# Tuning a minibinder against an MGMT family protein

The target is an MGMT family protein from Ignisphaera aggregans, and the binder is a 72-residue minibinder. Every structure and binding outcome here is a computer prediction, not a measurement.

Target sequence: MPITVIEIYRNNILVRKALYEDLKELIYTLVQLIPIGHVVTYSDIAKILGINPRLVGIILSKNNQPIIIPCHRVISSKGLGGYTLLGKKALNLKNELLQIESRGRIAKINLCDYLGLNKLCERHRKL

Starting binder: MIIFISMKFKNKKELEEFFNGEAGKKLEEILEEIEEEYEEEFAPPKILILVLEEDDEDDEYLKIRIIFVPKN

Backbone model:
């Protein structure tokens, strides 16, 4: 899926194609839209963007603003997946954050449904 | 096509001045031109507003990210 970036810098508007850094920021933005107490999968995010879930995981592992960008709310389909804090593995912290946020009742949602993007996600599934 | 908009304002006043001014009108025109050029209709945008603090200044700022996705 082509991604167009509109960058507003001072009083100038620049329209350009997305670079890797923009894809990273877009993924972080989607993660910030996940409601507290809920989780989504790496695949949910990947379907919105038409990219590989493994790339989503790599990008989330480089998050240097934990909590503000709540990447702990992204799990694999088979479990918690990974979690990195300050360059180190922190799966115990991921579980604790999820338990606190959900008050012990973690709710899995489909991000495509939640954001009203089912048609886009379906297009990317067929690719 | 996905449109990802990234903007930063010093405060709410600058945000209002941008959207009510000529730059805001130009942004709307750019979005309309993209819609026409690519024959795309976009769903209502997803908007994220962050209030952040500058480490080397005592001021807060607003970061706004807007995502437009195809309706169909």
């Amino acid at each position: 899926m082509p991604i167009t970036v509109i960058e507003i810098y001072r009083n100038n508007i620049l329209v350009r194609k997305a670079l890797y850094e923009d894809l990273k920021e877009l993924i972080y933005t989607l993660v910030q839209l996940i409601p507290i107490g809920h989780v989504v999968t790496y695949s949910d995010i990947a379907k919105i963007l038409g990219i590989n879930p493994r790339l989503v995981g790599i990008i989330l592992s480089k998050n240097n603003q934990p909590i503000i960008i709540p990447c702990h709310r992204v799990i694999s389909s088979k479990g918690l997946g990974g979690y990195t804090l300050l360059g180190k593995k922190a799966l115990n912290l991921k579980n604790e954050l999820l338990q606190i946020e959900s008050r012990g009742r973690i709710a899995k949602i489909n991000l495509c449904d939640y954001l009203g993007l089912n048609k886009l996600c379906e297009r990317h599934r067929k690719l | 096509m996905i449109i990802f908009i990234s903007m930063k304002f010093k405060n709410k006043k600058e945000l209002e001045e941008f959207f009510n001014g000529e730059a805001g009108k130009k942004l709307e025109e750019i979005l309309e031109e993209i819609e026409e050029e690519y024959e795309e209709e976009f769903a209502p945008p997803k908007i994220l507003i962050l209030v952040l603090e500058e480490d080397d200044e005592d001021d807060e700022y607003l970061k706004i990210r807007i995502i437009f996705v195809p309706k169909n």

The site combines the target's N-terminal strand, a helix carrying Glu25, Leu26, Thr29 and Leu33, and a C-terminal patch from Leu115 to Arg123. The binder's first strand pairs with the target's through backbone hydrogen bonds, while its other strands and its helices lie against the surrounding surface. Each mutant is built on the incumbent, the best design so far, and compared with it.

## 1. I2L and M7A

Both mutations sit in the binder's first strand. Ile2 packs against target Met1, Ile3 and Leu49 and pairs with the backbone of Pro2 and Thr4, while Met7 touches target Ile8. With both in place, the binder is predicted to outbind the starting design, and it becomes the incumbent.

Leu2 keeps the pairing and the Ile3 contact, and Ala7 still reaches Ile8. Binder Phe9, Phe18 and Ile49 gain contacts with target Ile8, Ile13 and Thr29 respectively, though some packing is lost elsewhere. The strand may seat better, but neither mutation can be credited alone.

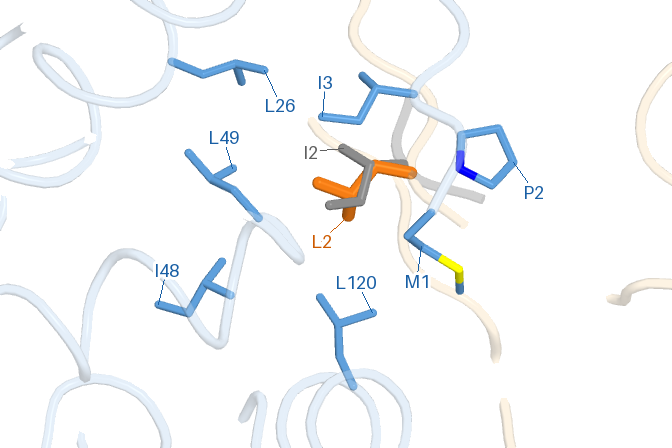
I2L near target Pro2, Ile3 and Leu49, with the old side chain gray, the new one orange and target residues blue. The close-ups each come from a single predicted structure, whose polar contacts are dashed; only those that persist from model to model count as bonds in the text.

## 2. Y38F and E40D

Binder Tyr38, in the second helix, grazes target Thr4, and Glu40, in the following loop, forms a salt bridge with target Arg123. Here the prediction is weaker binding.

Neither new residue holds a steady contact, and binder Pro70 also loses Arg123. Aspartate keeps the charge but is a methylene shorter, probably too short for the bridge.

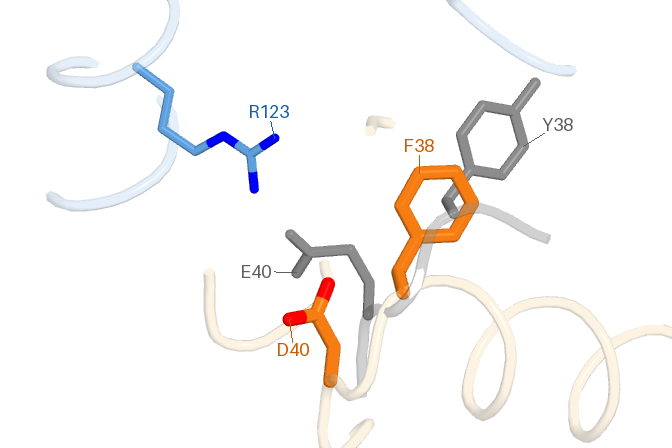
E40D and Y38F with target Arg123, the old binder superposed on the new pose.

## 3. L2T and I34V

Binder Leu2 pairs with the target strand and packs against its Ile3; Ile34, in the second helix, only brushes target Thr4, Ile6 and Val15. Introducing these mutations sharply decreases predicted affinity.

No reliable bound arrangement emerges. Both side chains shrink, and threonine adds polarity in hydrophobic surroundings, so lost packing is a plausible cause.

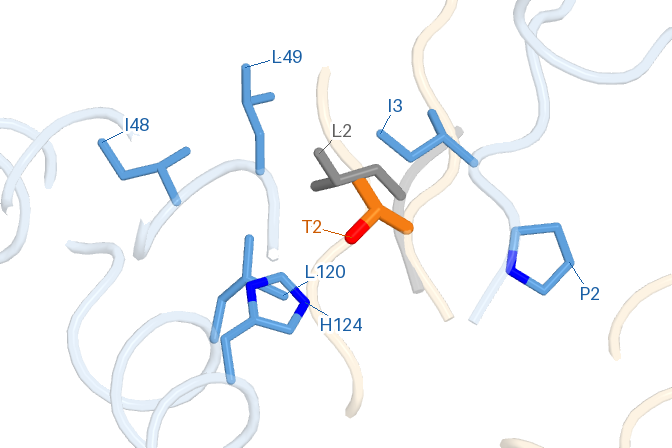
L2T near target Pro2, Ile3, Leu49 and Leu120.

## 4. I34K and I49V

Binder Ile34 has only those glancing contacts, while Ile49, in the second strand, rests on target Thr29 and Leu33. This mutant is expected to bind about as tightly as the incumbent, which stays.

Lys34 still skims Thr4 and Val15, Val49 keeps only Thr29, and binder Tyr38 gains a hydrogen bond to Thr4. Small gains and losses may cancel.

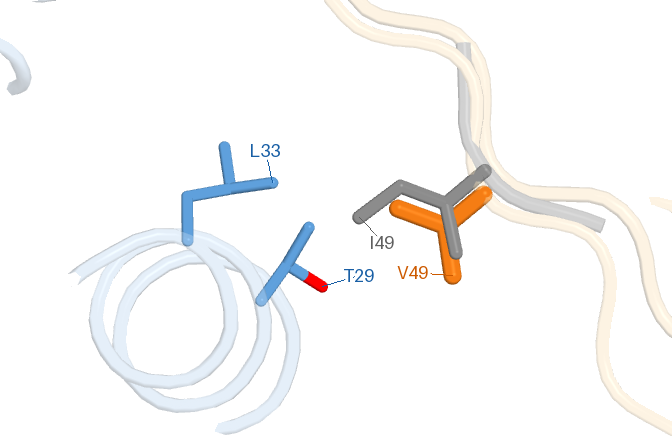
I49V beside target Thr29 and Leu33.

## 5. F9Y and P70I

Binder Phe9 packs against target Ile8, and Pro70, in the tail, against target Arg123. With F9Y and P70I in place, the modelled binder falls far short of the incumbent.

The complex cannot be placed with confidence. A new hydroxyl beside hydrophobic Ile8 could be costly, as could loosening the tail by removing proline.

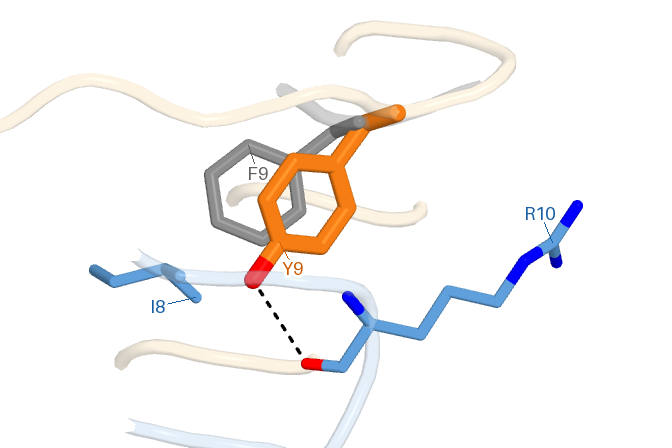
F9Y beside target Ile8 and Arg10.

## 6. K63H and R65I

In the binder's third strand, Lys63 and Arg65 both form salt bridges with target Glu25, and Arg65 hydrogen-bonds to target Thr29. The result is much weaker predicted binding.

His63 merely leans on Glu25, and Ile65 packs against Leu26 and Thr29. The bridges are gone, along with some packing elsewhere. Hydrophobic contact seems a poor exchange for balancing Glu25's negative charge.

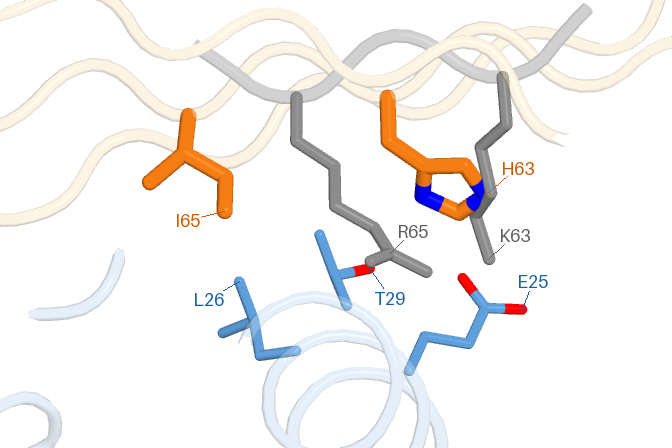
R65I and K63H against target Glu25, Leu26 and Thr29, the old binder superposed on the new pose.

## 7. I30E and V69L

Binder Ile30, in the second helix, covers target Ile13 and Val15, and Val69, in the tail, covers target Leu117 and Leu120. These mutations lower computed affinity substantially.

Glu30 retains only Val15, and Leu69 only Leu117. A carboxylate is awkward on a nonpolar surface, and leucine's different branching may fit less well, so either could be responsible.

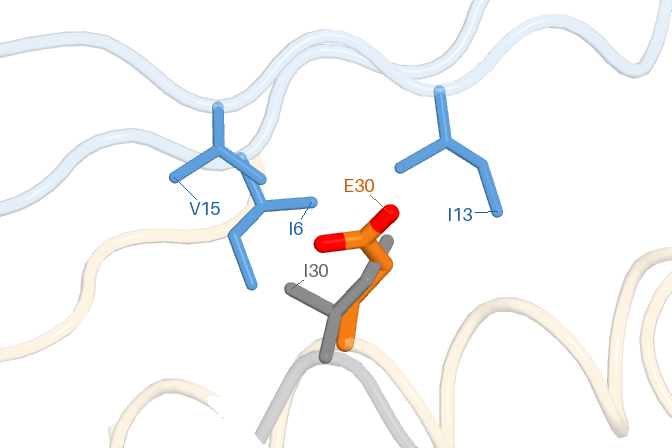
I30E near target Ile6, Ile13 and Val15.

## 8. L2K and F4N

Binder Leu2 and Phe4 carry much of the strand pairing, with Leu2 against target Ile3 and Phe4 against target Glu25 and Leu26. The mutant is predicted to bind far less tightly.

It finds no convincing pose. Lysine and asparagine can make the same backbone bonds in principle, which suggests that the pairing needs hydrophobic side chains to support it.

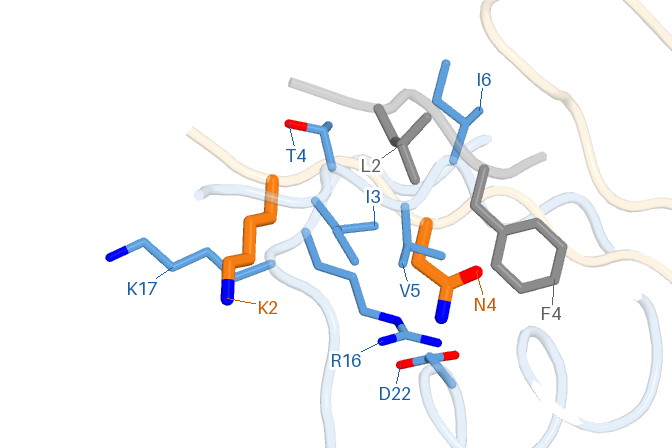
F4N and L2K near target Ile3, Thr4, Val5 and Ile6, the mutant superposed on the earlier design's pose.

## 9. S6Q and L27K

Binder Ser6 pairs with the backbone of target Ile6 and Ile8, and Leu27, in the second helix, packs against target Ile6. With S6Q and L27K in place, the binder underperforms the incumbent in the prediction.

Gln6 keeps the pairing, touches Val5 and hydrogen-bonds to Asp22. Lys27 leaves Ile6 and only grazes Ile13. Since position 6 gains contacts, the lost leucine is the likelier cost.

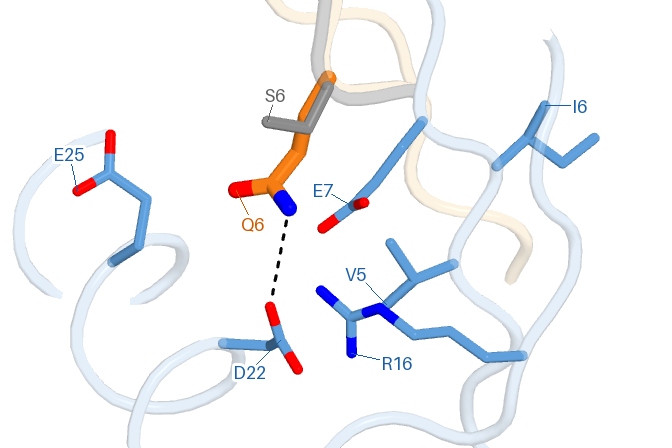
S6Q near target Val5, Ile6, Asp22 and Glu25.

## 10. F4Y and A7V

Binder Phe4 lies against target Glu25 and Leu26, and Ala7 against target Ile8. This time, predicted binding is far weaker.

No dependable complex is obtained. Both mutations add bulk along the paired strand. The hydroxyl may be hard to accommodate, or the branched valine may crowd its neighbours.

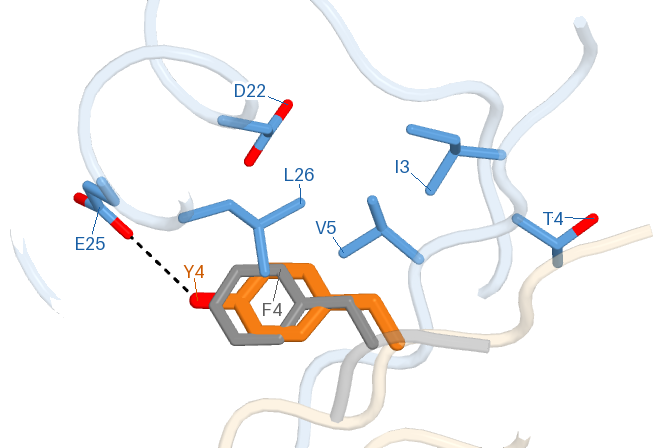
F4Y near target Val5, Asp22, Glu25 and Leu26.

## 11. S6G and E40D

Binder Ser6 contributes backbone pairing with target Ile6 and Ile8, and Glu40 the bridge to target Arg123. Introducing these mutations causes a large drop in predicted affinity.

Gly6 still pairs, but Asp40 hardly reaches Arg123, and binder Pro70 loses it again. The drop exceeds that of mutant 2, which shares E40D, so the flexibility of glycine may add a penalty by destabilizing the strand.

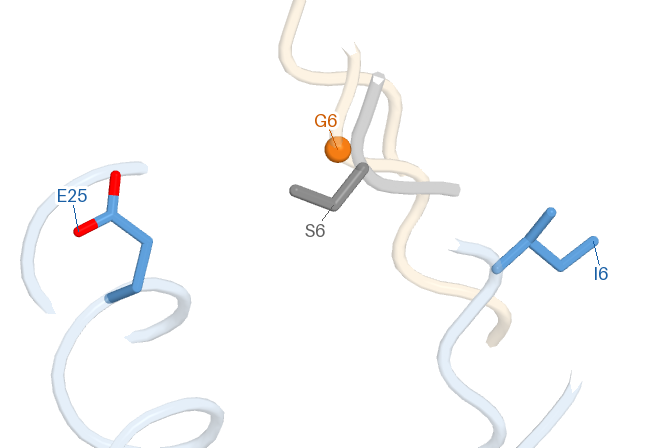
S6G beside target Ile6 and Glu25.

## 12. E40W, K63N, R65L and N72E

Binder Glu40 bridges to target Arg123, Lys63 and Arg65 bridge to target Glu25, and Asn72 brushes target Lys119 and Arg123. The computed binding is far poorer than the incumbent's.

The binder has no well-defined placement. None of the replacements can preserve those salt bridges, which fits mutants 2, 6 and 11, though the individual effects are inseparable.

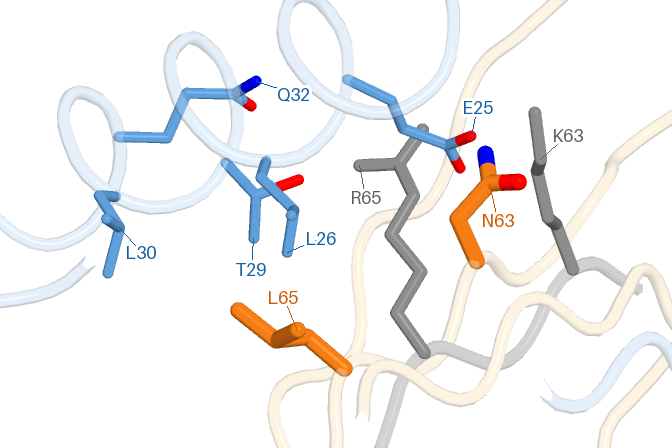
R65L and K63N near target Glu25, Leu26 and Thr29.

## 13. F18Y and L27Q

Binder Phe18, in the first helix, packs against target Ile8, Asn11 and Ile13, and Leu27 against target Ile6. With these mutations, the binder is expected to trail the incumbent badly.

The prediction settles on no trustworthy pose. Both changes bring polar groups to the hydrophobic face of the target's strands, where shedding water is probably costly.

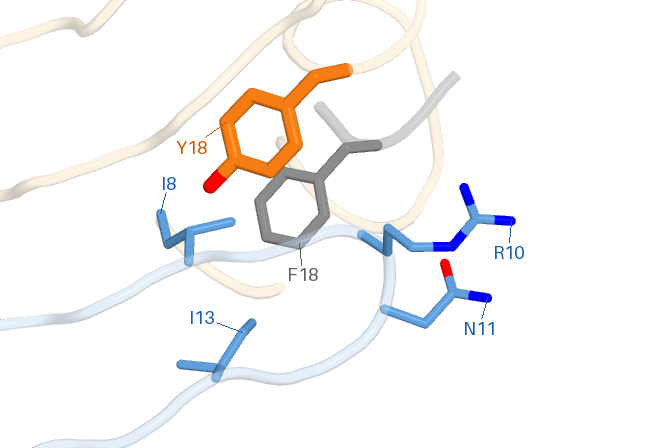
F18Y near target Ile8, Arg10, Asn11 and Ile13.

## 14. L2A, I34K, K71S and N72S

Binder Leu2 packs against target Ile3 and pairs with Pro2 and Thr4. Ile34 only skims the target's strands, and Lys71 and Asn72 lightly touch its C-terminal patch. The outcome is a steep loss of predicted binding.

Ala2 keeps only the backbone bonding to Thr4, while the other positions remain marginal. I34K is tolerated in mutant 4, so suspicion falls mainly on L2A, in keeping with mutants 3 and 8.

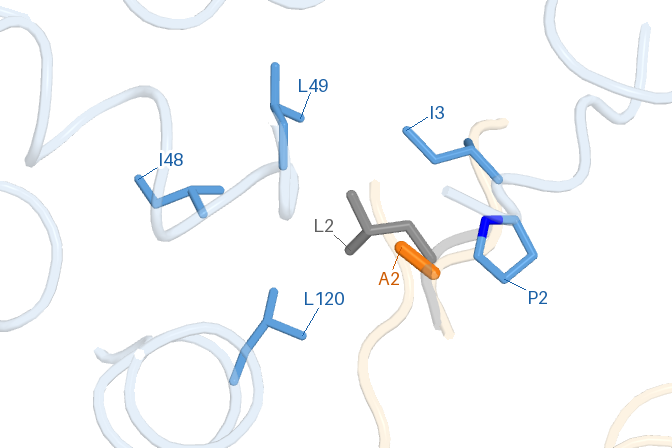
L2A near target Pro2, Ile3, Leu49 and Leu120.

## 15. F18Y and I34V

Binder Phe18 sits on target Ile8, Asn11 and Ile13, and Ile34 just reaches target Thr4, Ile6 and Val15. Together these mutations greatly reduce modelled affinity.

Tyr18 loses Asn11, Val34 has no lasting contact, and binder Phe9 loses Ile8. These modest shifts do not fully explain the drop. Each mutation also appears in an earlier poor mutant, but neither is tested alone.

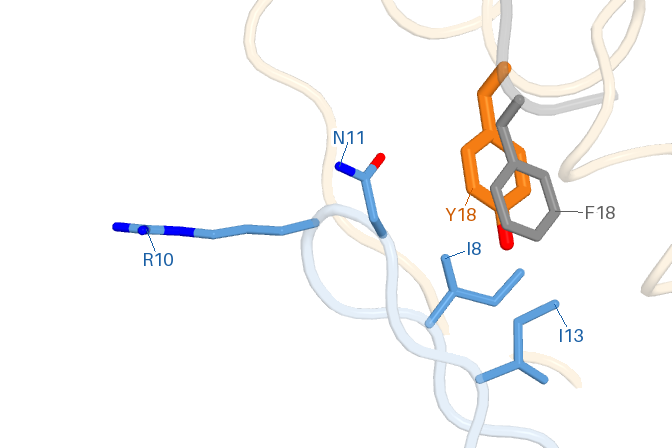
F18Y beside target Ile8, Asn11 and Ile13.

## 16. I5V, S6K, E16I and F42L

Binder Ile5 packs against target Ile6, and Ser6 pairs with the target strand. Glu16, in the first helix, and Phe42, in a loop, have no stable target contacts. This mutant is predicted to bind more tightly and becomes the incumbent.

Val5 touches both Ile6 and Ile8. Lys6 keeps the pairing, packs against target Val5 and forms salt bridges with Asp22 and Glu25, despite the like charge of nearby Arg16. Binder Leu2 gains target Met1 and Leu26, while Ile16 and Leu42 stay off the interface. The new bridges are an attractive explanation, although Lys6 is not tested alone.

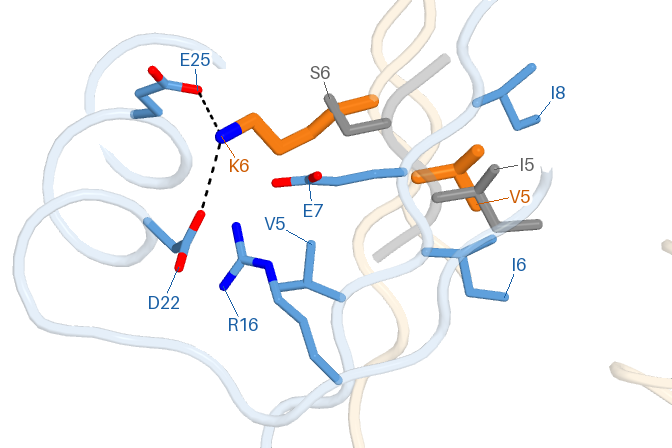
S6K and I5V near target Ile6, Ile8, Arg16, Asp22 and Glu25.

## 17. I3V and K46I

Binder Ile3 packs against target Ile6. Lys46, in the second strand, touches target Leu115 and hydrogen-bonds to its backbone. With I3V and K46I in place, the binder is predicted to outbind the incumbent, and both are kept.

Val3 retains Ile6. Ile46 gives up the hydrogen bond but packs against Leu33, Leu115 and Leu117, and binder Asn72 gains a hydrogen bond to Lys119. This leucine cluster probably suits a nonpolar side chain better than a charged one, though I3V may also contribute.

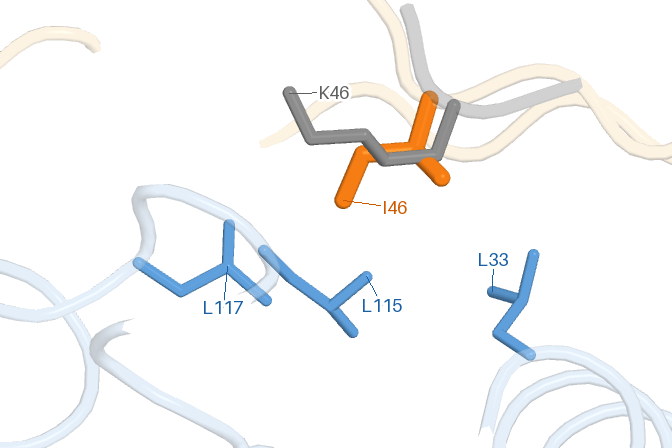
K46I against target Leu33, Leu115 and Leu117.

## What this target wants

Mutant 17 is the best design overall, with a confidently modelled interface and far better predicted binding than the start. It carries I2L, I3V, I5V, S6K, M7A, E16I, F42L and K46I.

Final binder: MLVFVKAKFKNKKELIEFFNGEAGKKLEEILEEIEEEYEEELAPPIILILVLEEDDEDDEYLKIRIIFVPKN

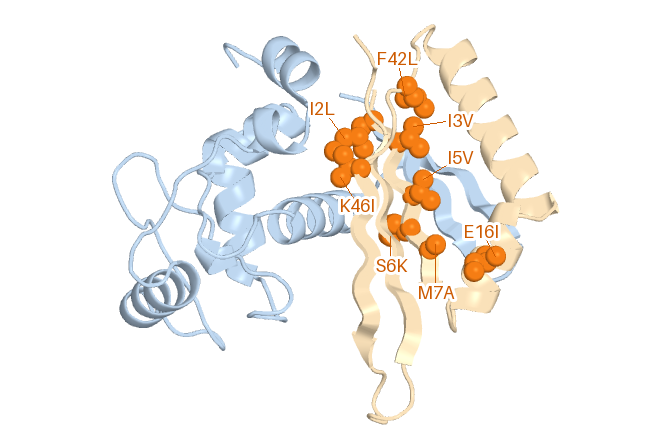
The final complex, with the target pale blue, the binder pale orange and side chains that differ from the start as orange spheres.

The predictions favor a binder strand that pairs with target Pro2, Thr4, Ile6 and Ile8, supported by leucine at binder position 2 and phenylalanine at 4. Binder Phe9, Phe18, Leu27 and Ile30 cover the hydrophobic face formed by target Ile6, Ile8, Ile13 and Val15. Binder Ile46 and Val69 supply nonpolar contact to the leucines of the C-terminal patch.

They also favor long charged side chains with matching partners: binder Lys6 and Arg65 toward the acidic patch of target Asp22 and Glu25, and binder Glu40 toward target Arg123.

Because the mutations come in groups, these preferences remain inferences. The predictions argue against small or polar residues at binder position 2, glycine in the paired strand, polar groups on the hydrophobic contacts (even a tyrosine hydroxyl), and shortening or neutralizing the side chains that form salt bridges.